# A nanobody against a PLAT domain-containing protein

How do you grip a surface made mostly of loops? This site on a PLAT domain-containing protein mixes exposed backbone, aromatic rings and charges of both signs. Polar groups that give up water need new partners, while nonpolar groups need a close fit, and a binder has to arrange both at once.

Our binder is a 115-residue nanobody. Every structure and outcome here is computed, and none is measured. Numbering runs sequentially along each chain, not by an antibody scheme.

The target: MAIEWSTHVNTDFYGQDGDYKDNTEKVEFKSGREIEYLKNSLPKKKHTVNLWLKDTGTAKVDGKTEFQHFLDWYETTAKSGTVPCNLTDIITGSGTKQYKVKVTGWTGLRHKEVSLELTEA

The starting nanobody: EVQLVESGGGLVQAGESLRLSCAASGSISDARVVGWYRQPPGKQREGVAAIPDDGEPKYAESVKGRFAISKANAKNTVYLQMNSLRPEDTAVYYCKVNRDRKYYWGQGTQVTVSS

Predicted structure:
């Protein structure tokens, strides 16, 4: 069952790289071993993106910053990335795809640059 | 609904410069991030540069030091200054804005860099 993105958090993803880096496991499959790998492979497309979230006390909604809303949603609703989420298709910019959202880190003080892996479900 | 129109593309020789513009039909001052993407021939669209609200510009590693993103909120326009262009920079360049959880893209402007 897919969940929805938090209503308190933007979806302005940026820094998305091309398919080559996100799908490196498929580059090795031009030999006879290619057939063997395809039989046992469970490929999923992964995308590395960033999200820019406010985390200042002067920009709270319902007592939480945008970053605090994100962490709350991630831990409780997204179950720390185990539950697929409906999002606009991040490649085409239109239509809906389901992604598992995995936080890989963040930096910053007043704003957080949150690093994410989006895996197509 | 936001309309985005890119301009400034063209055919140039390696080492030359171009400046791209993206005119938006509505305000971009409240956008969390505005950015430029490119789609090289035969490849998927990839991120080039982004300017976060109240943050430093961000760049793909392949363009750091050569490209500069800026925005003029009063003109609802985003710019991409591209210096020291290489044949690998050949692509259709798009600007992107999110609004109400939808992505808006321009039609794109072709940049072709010959050696």
């Amino acid at each position: 069952m897919a969940i929805e993105w938090s209503t308190h958090v933007n979806t302005d993803f940026y820094g998305q790289d091309g398919d080559y880096k996100d799908n490196t496991e498929k580059v090795e499959f031009k030999s006879g071993r290619e057939i063997e790998y395809l039989k046992n492979s469970l490929p999923k497309k992964k995308h590395t993106v960033n999200l820019w979230l406010k985390d200042t006390g002067t920009a709270k909604v319902d007592g939480k910053t945008e970053f605090q809303h994100f962490l709350d949603w991630y831990e409780t609703t997204a179950k720390s990335g185990t539950v697929p989420c409906n999002l606009t298709d991040i490649i085409t910019g239109s239509g809906t795809k389901q992604y598992k959202v995995k936080v890989t880190g963040w930096t910053g003080l007043r704003h957080k640059e949150v690093s994410l892996e989006l895996t197509e479900a | 609904e936001v309309q985005l129109v890119e301009s400034g593309g063209g055919l140039v020789q390696a080492g030359e410069s171009l400046r791209l513009s993206c005119a938006a039909s509505g305000s971009i001052s409240d956008a969390r991030v505005v950015g430029w993407y490119r789609q090289p021939p035969g490849k998927q669209r990839e991120g080039v540069a982004a300017i976060p609200d109240d943050g430093e510009p961000k760049y793909a590693e392949s363009v750091k030091g050569r490209f500069a993103i800026s925005k003029a909120n009063a003109k609802n326009t985003v710019y991409l200054q591209m210096n020291s262009l290489r044949p690998e920079d050949t692509a259709v360049y798009y600007c992107k804005v999110n609004r109400d959880r939808k992505y808006y893209w321009g039609q794109g402007t072709q940049v072709t860099v010959s050696s």

Each variant is built on the running best and compared with it, beginning with this starting design.

## Leucine in place of Arg101, glutamine in place of Tyr103

We begin in the binder's CDR3 loop. Arg101 hydrogen-bonds to the backbone of target Ser6 and Val9, and through its own backbone to Thr88. Tyr103 bonds to the target's Thr11 backbone and rests against Ile90 and Gly93.

The pair is predicted to be very harmful. No reliable binding pose emerges. Losing both arginine's hydrogen-bond donors and an aromatic ring could explain this, but we cannot divide the blame.

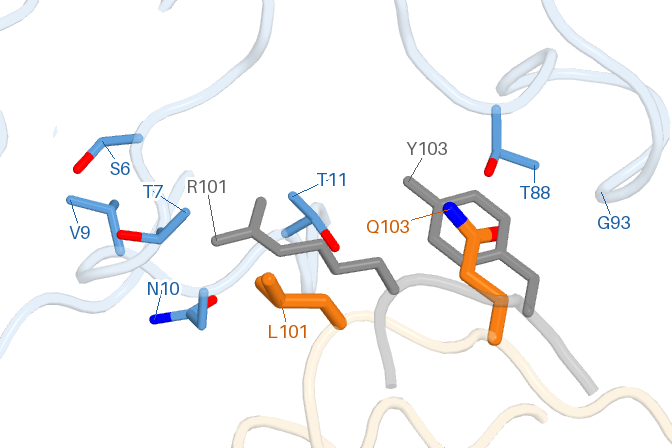
Leu101 and Gln103, laid onto the earlier pose near target Ser6, Val9 and Thr11, with old side chains gray, new ones orange and target residues blue. Throughout, dashed lines are the polar contacts of just the one model drawn; the text counts only contacts that most of the models share.

## Tyrosine in place of Pro52

In CDR2, the binder's Pro52 lies against the target's Trp52. Tyrosine here is predicted to be harmful, and the pose becomes uncertain. Two rings might seem natural partners, but this one may fit poorly with the loop as it stands, or its hydroxyl may lack a partner.

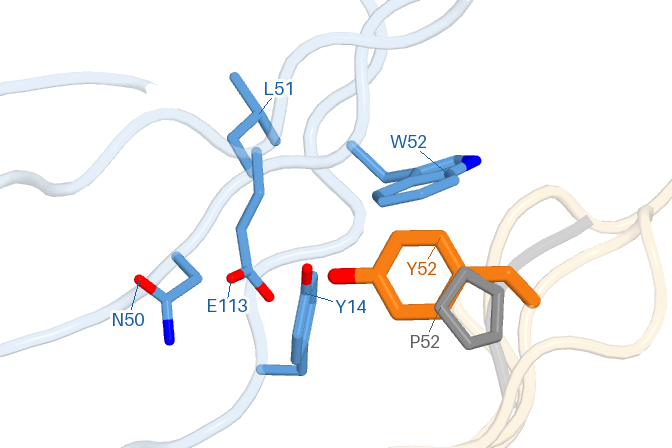
Tyrosine in place of Pro52, laid onto the earlier pose near target Tyr14 and Trp52.

## Arginine in place of Tyr103

We return to binder Tyr103, which touches target Thr11, Ile90 and Gly93. Arginine is predicted to be strongly harmful, leaving no dependable pose. A flexible, charged chain is probably a poor substitute for a ring beside isoleucine.

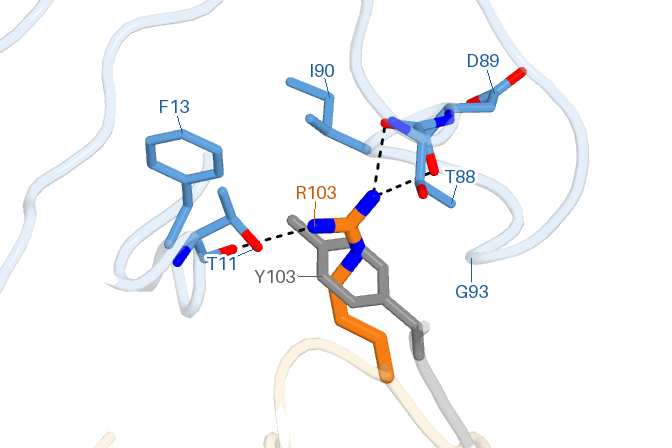
Arginine in place of Tyr103, near target Thr11, Ile90 and Gly93.

## Phenylalanine in place of Arg32

The binder's Arg32, in CDR1, lies along target Asn10, Asp12 and Trp52, and its backbone bonds to Asp12. It forms a salt bridge with Glu66, though the target's positive Lys54 is also close.

This mutation, too, is predicted to be very harmful. The model cannot place the binder with confidence. Any relief from repulsion by Lys54 seems to be outweighed by losing the salt bridge and arginine's fit.

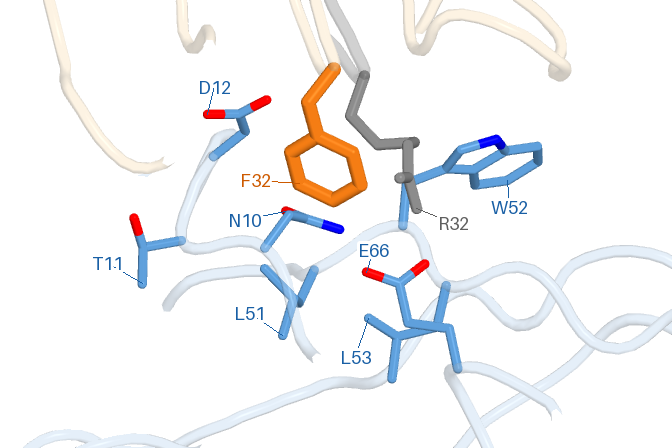
Phenylalanine in place of Arg32, laid onto the earlier pose near target Asp12, Trp52 and Glu66.

## Tyrosine in place of Pro52, phenylalanine in place of Tyr103

Here we change both the proline against target Trp52 and the tyrosine that reaches target Thr11, Ile90 and Gly93. Together the mutations are predicted to be highly harmful, with no trustworthy pose. Tyr52 is already unfavorable alone, so this variant cannot tell us what Phe103 does by itself.

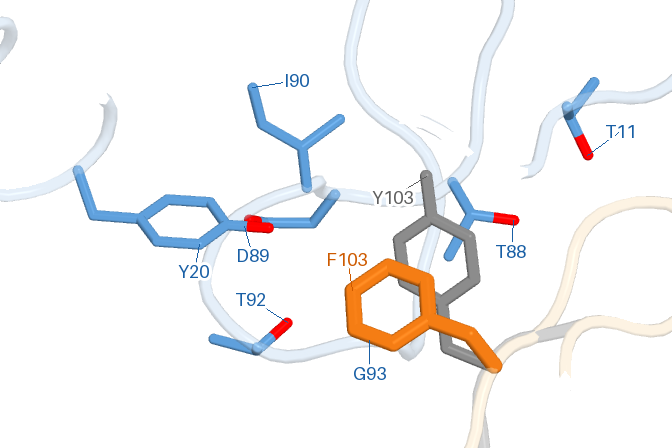
Phenylalanine in place of Tyr103, near target Thr11, Ile90 and Gly93.

## Phenylalanine in place of Arg101

Now binder Arg101, with its bonds to target Ser6, Val9 and Thr88, changes alone. Phenylalanine is predicted to be severely harmful, and the binder finds no settled position. Like leucine, it has no side-chain donors for backbone carbonyls, which suggests that this spot needs them.

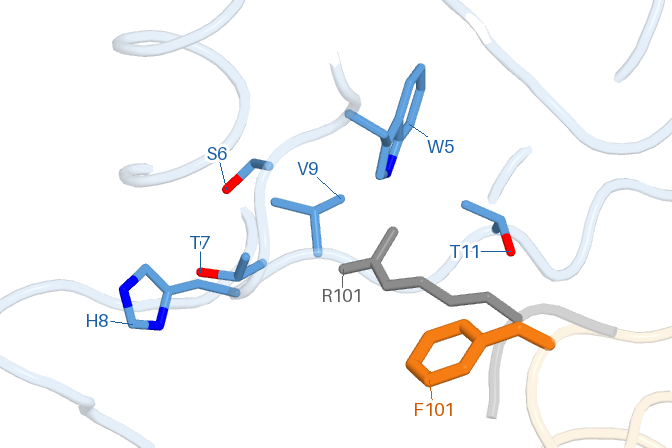
Phenylalanine in place of Arg101, near target Ser6, Val9 and Thr11.

## Leucine in place of Asn98

Also in CDR3, Asn98 hydrogen-bonds to the target's Thr11 backbone and to Asp12, against which it sits. Leucine is predicted to be very harmful. No credible pose remains. The two residues are similar in size, so the polar amide may be what matters.

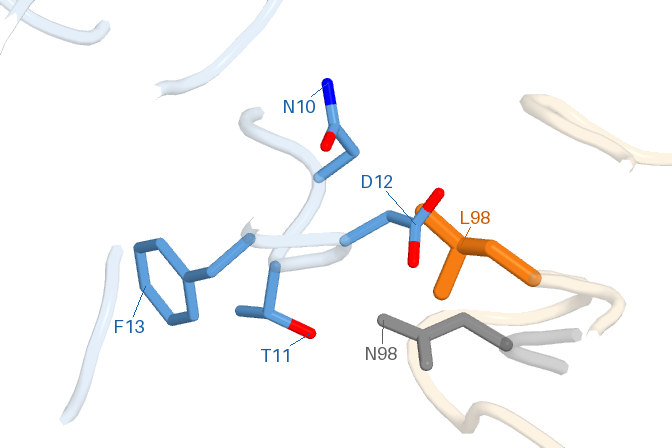
Leucine in place of Asn98, near target Thr11 and Asp12.

## Phenylalanine in place of Tyr103

This mutation removes just the hydroxyl from binder Tyr103, which bonds to the target's Thr11 backbone and lies on Ile90 and Gly93. It is predicted to be helpful, and the variant becomes the running best.

The Thr11 bond is gone, but the ring now contacts the whole target stretch of Ile90, Ile91, Thr92 and Gly93. Perhaps, freed from its polar tether, it settles more snugly. A hydrogen bond need not be worth keeping, especially when making it means giving up water.

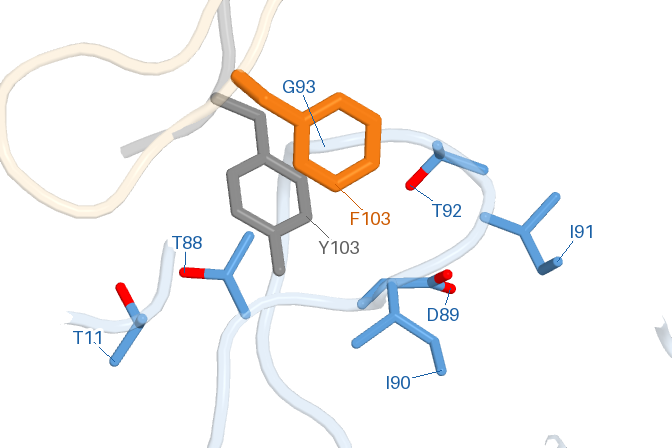
Phenylalanine in place of Tyr103, beside target Ile90, Ile91, Thr92 and Gly93.

## Asparagine in place of Arg32, leucine in place of Pro52

Both binder residues touch target Trp52. Arg32 now also bonds to its backbone, while keeping its contacts with Asn10, Asp12 and Glu66.

The combination is predicted to be strongly harmful, and the pose is unresolved. Short, neutral asparagine cannot make the Glu66 salt bridge, a plausible cause, although leucine may contribute.

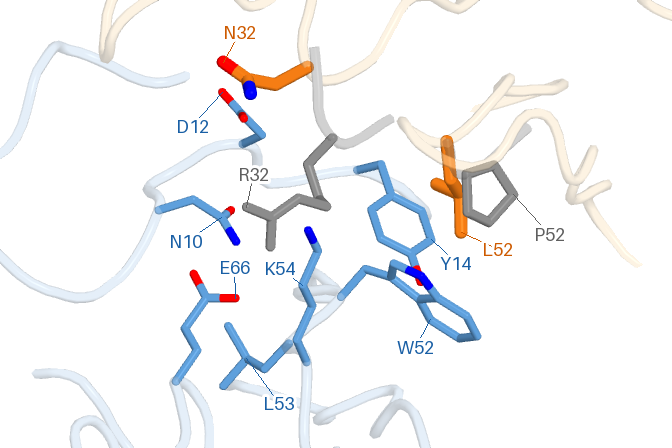
Asn32 and Leu52, replacing arginine and proline, near target Asp12, Trp52 and Glu66.

## Threonine in place of Ala50

The binder's Ala50, in CDR2, rests on target Tyr14. Threonine is a modest enlargement, yet it is predicted to be very harmful.

Thr50 still touches Tyr14, but binder Lys96 and Trp105 lose their bonds to the backbone of target Phe13 and Ile91, respectively. The branched side chain may nudge the surfaces out of register.

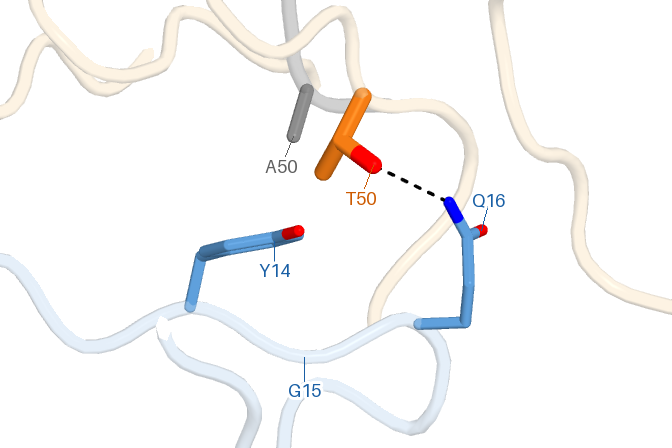
Threonine in place of Ala50, near target Tyr14, Gly15 and Gln16.

## Arginine in place of Lys58, glutamine in place of Asn98

Binder Lys58, in CDR2, forms a salt bridge with target Glu113, and Asn98 sits against target Asp12. Conservative as they look, these mutations are predicted to be highly harmful together. No convincing pose results. Both lengthen a side chain, so either could misplace a polar group.

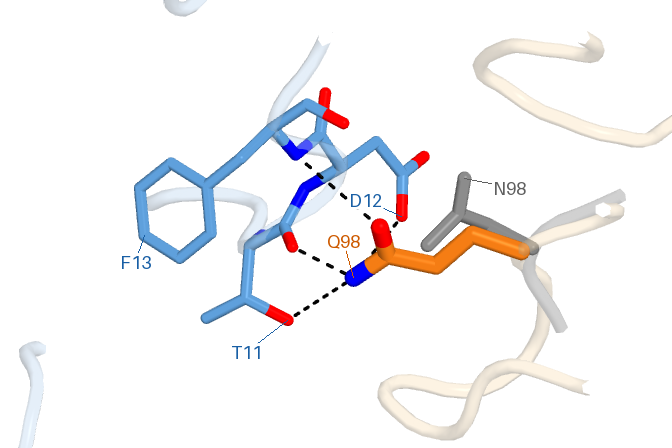
Glutamine in place of Asn98, near target Thr11, Asp12 and Phe13.

## Phenylalanine in place of Pro52, glutamate in place of Asp53

Binder Pro52 leans on target Trp52, which the neighboring Asp53 only grazes. This pair is predicted to be helpful, and both mutations join the running best.

Phe52 contacts the target's Tyr14 as well as Trp52. Glu53 lies against Trp52 and forms a salt bridge with target Lys54. Nearby, binder Arg32, Val33 and Asp54 gain contact with target Lys54, Asp12 and Trp52, respectively, although the bonds from Arg32 to the Trp52 backbone and from Trp105 to Ile91 disappear.

Why this result, when tyrosine at 52 is unfavorable? The absent hydroxyl may matter, or the longer acid may supply the benefit. Neither mutation is tested alone.

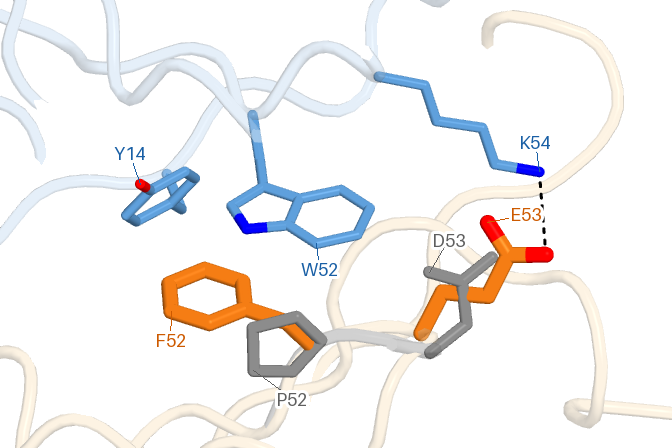
Phe52 and Glu53, replacing proline and aspartate, beside target Tyr14, Trp52 and Lys54.

## Glutamine in place of Glu56

The binder's Glu56, in CDR2, has no lasting contact with the target. Neutralizing it is predicted to be helpful, so we carry Gln56 into the running best.

Glutamine makes no lasting contact either, but the pose shifts. Binder Gly47 gains a backbone-to-backbone bond with target Asp19, the Ala49 backbone bonds to target Tyr20, and Ala50 packs against that ring. Removing a negative charge may ease the approach to an acidic region, though no direct contact explains the result.

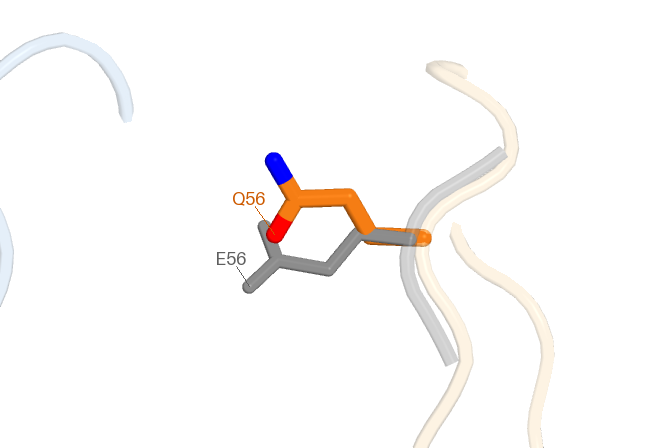
Glutamine in place of Glu56, with no target residue close enough to be drawn.

## Arginine in place of Asn98

Binder Asn98 still sits against target Asp12. Arginine offers that aspartate an opposite charge, yet it is predicted to be very harmful. The pose is no longer well defined, perhaps because so long a side chain cannot fit.

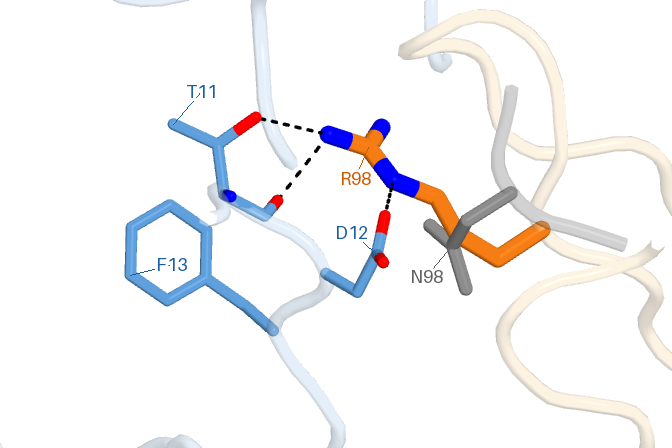
Arginine in place of Asn98, near target Thr11, Asp12 and Phe13.

## Lysine in place of Phe103

Binder Phe103 now covers target Ile90, Thr92 and Gly93, with a backbone-to-backbone bond to Gly93. Lysine is predicted to be severely harmful.

In a shifted pose, Lys103 bonds to the backbone of target Gly18 and Ile90, while binder Arg32, Gly47 and Ala49 lose their backbone bonds to the target. As with arginine, a charged chain seems unable to replace the ring's packing.

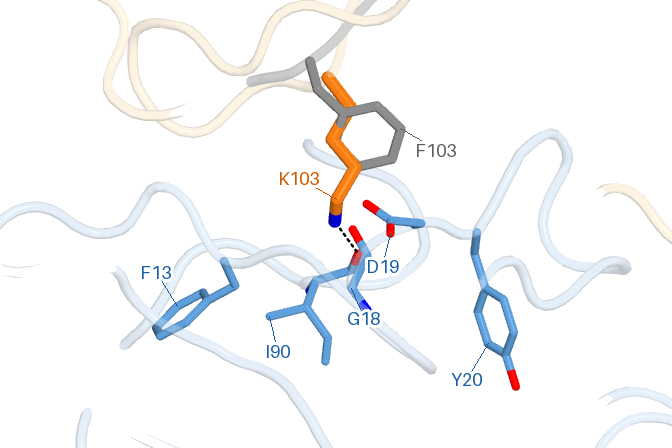
Lysine in place of Phe103, with the old binder laid onto the new pose near target Gly18 and Ile90.

## Serine in place of Asn98

This mutation shortens the binder side chain that rests on target Asp12, while keeping it polar. It is predicted to be strongly harmful.

Ser98 still touches Asp12, and binder Trp105 regains its bond to target Ile91. But the pose moves, and binder residues 47, 49 and 50 lose their contacts with target Asp19 and Tyr20. Taken with leucine and arginine, this suggests that asparagine's size and polarity both matter.

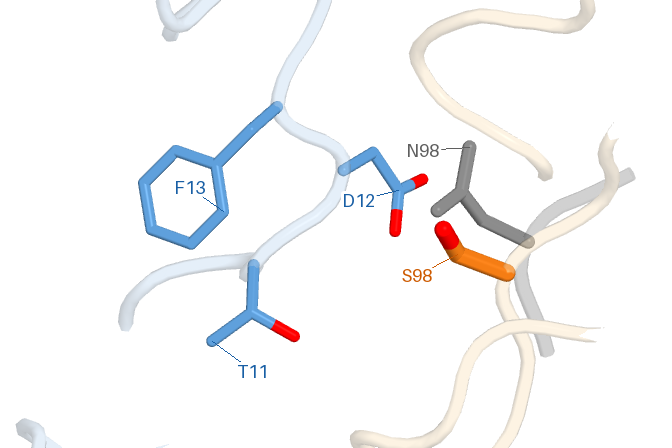
Serine in place of Asn98, near target Thr11, Asp12 and Phe13.

## What this target wants

The best design overall carries Phe52, Glu53, Gln56 and Phe103. It is predicted to be a large improvement on the start, and its interface is modelled with confidence.

Its sequence: EVQLVESGGGLVQAGESLRLSCAASGSISDARVVGWYRQPPGKQREGVAAIFEDGQPKYAESVKGRFAISKANAKNTVYLQMNSLRPEDTAVYYCKVNRDRKFYWGQGTQVTVSS

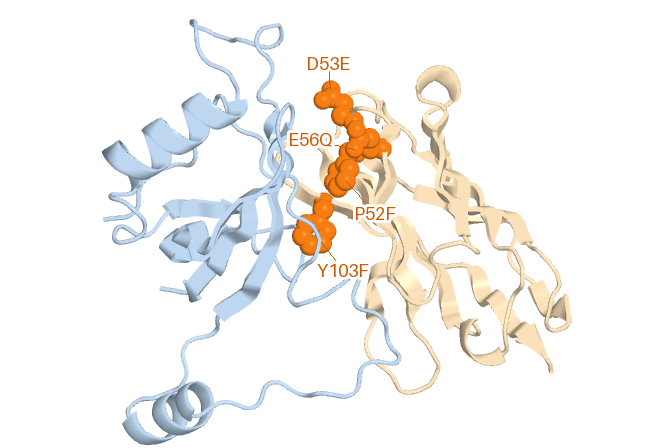
The whole final complex, with the target pale blue, the binder pale orange and the side chains that differ from the start as orange spheres.

The predictions favor keeping three polar binder residues: Arg32 for target Asp12 and Glu66, Asn98 against Asp12, and Arg101 for the Ser6 and Val9 backbone. Lys58 pairs with target Glu113, though it is never changed alone.

They favor phenylalanine at binder position 103, over the target stretch from Ile90 to Gly93, and Phe52 together with Glu53, facing target Tyr14, Trp52 and Lys54. Position 50 does better with small alanine, which ends up against target Tyr20, and position 56 with neutral glutamine.

They argue against positive charge at 103, threonine at 50, tyrosine at 52 beside Asp53, nonpolar replacements for either arginine, and even modest changes to Asn98. As modelled, this target wants closely fitted polar groups along its loops, with aromatic rings on the nonpolar patches beside them.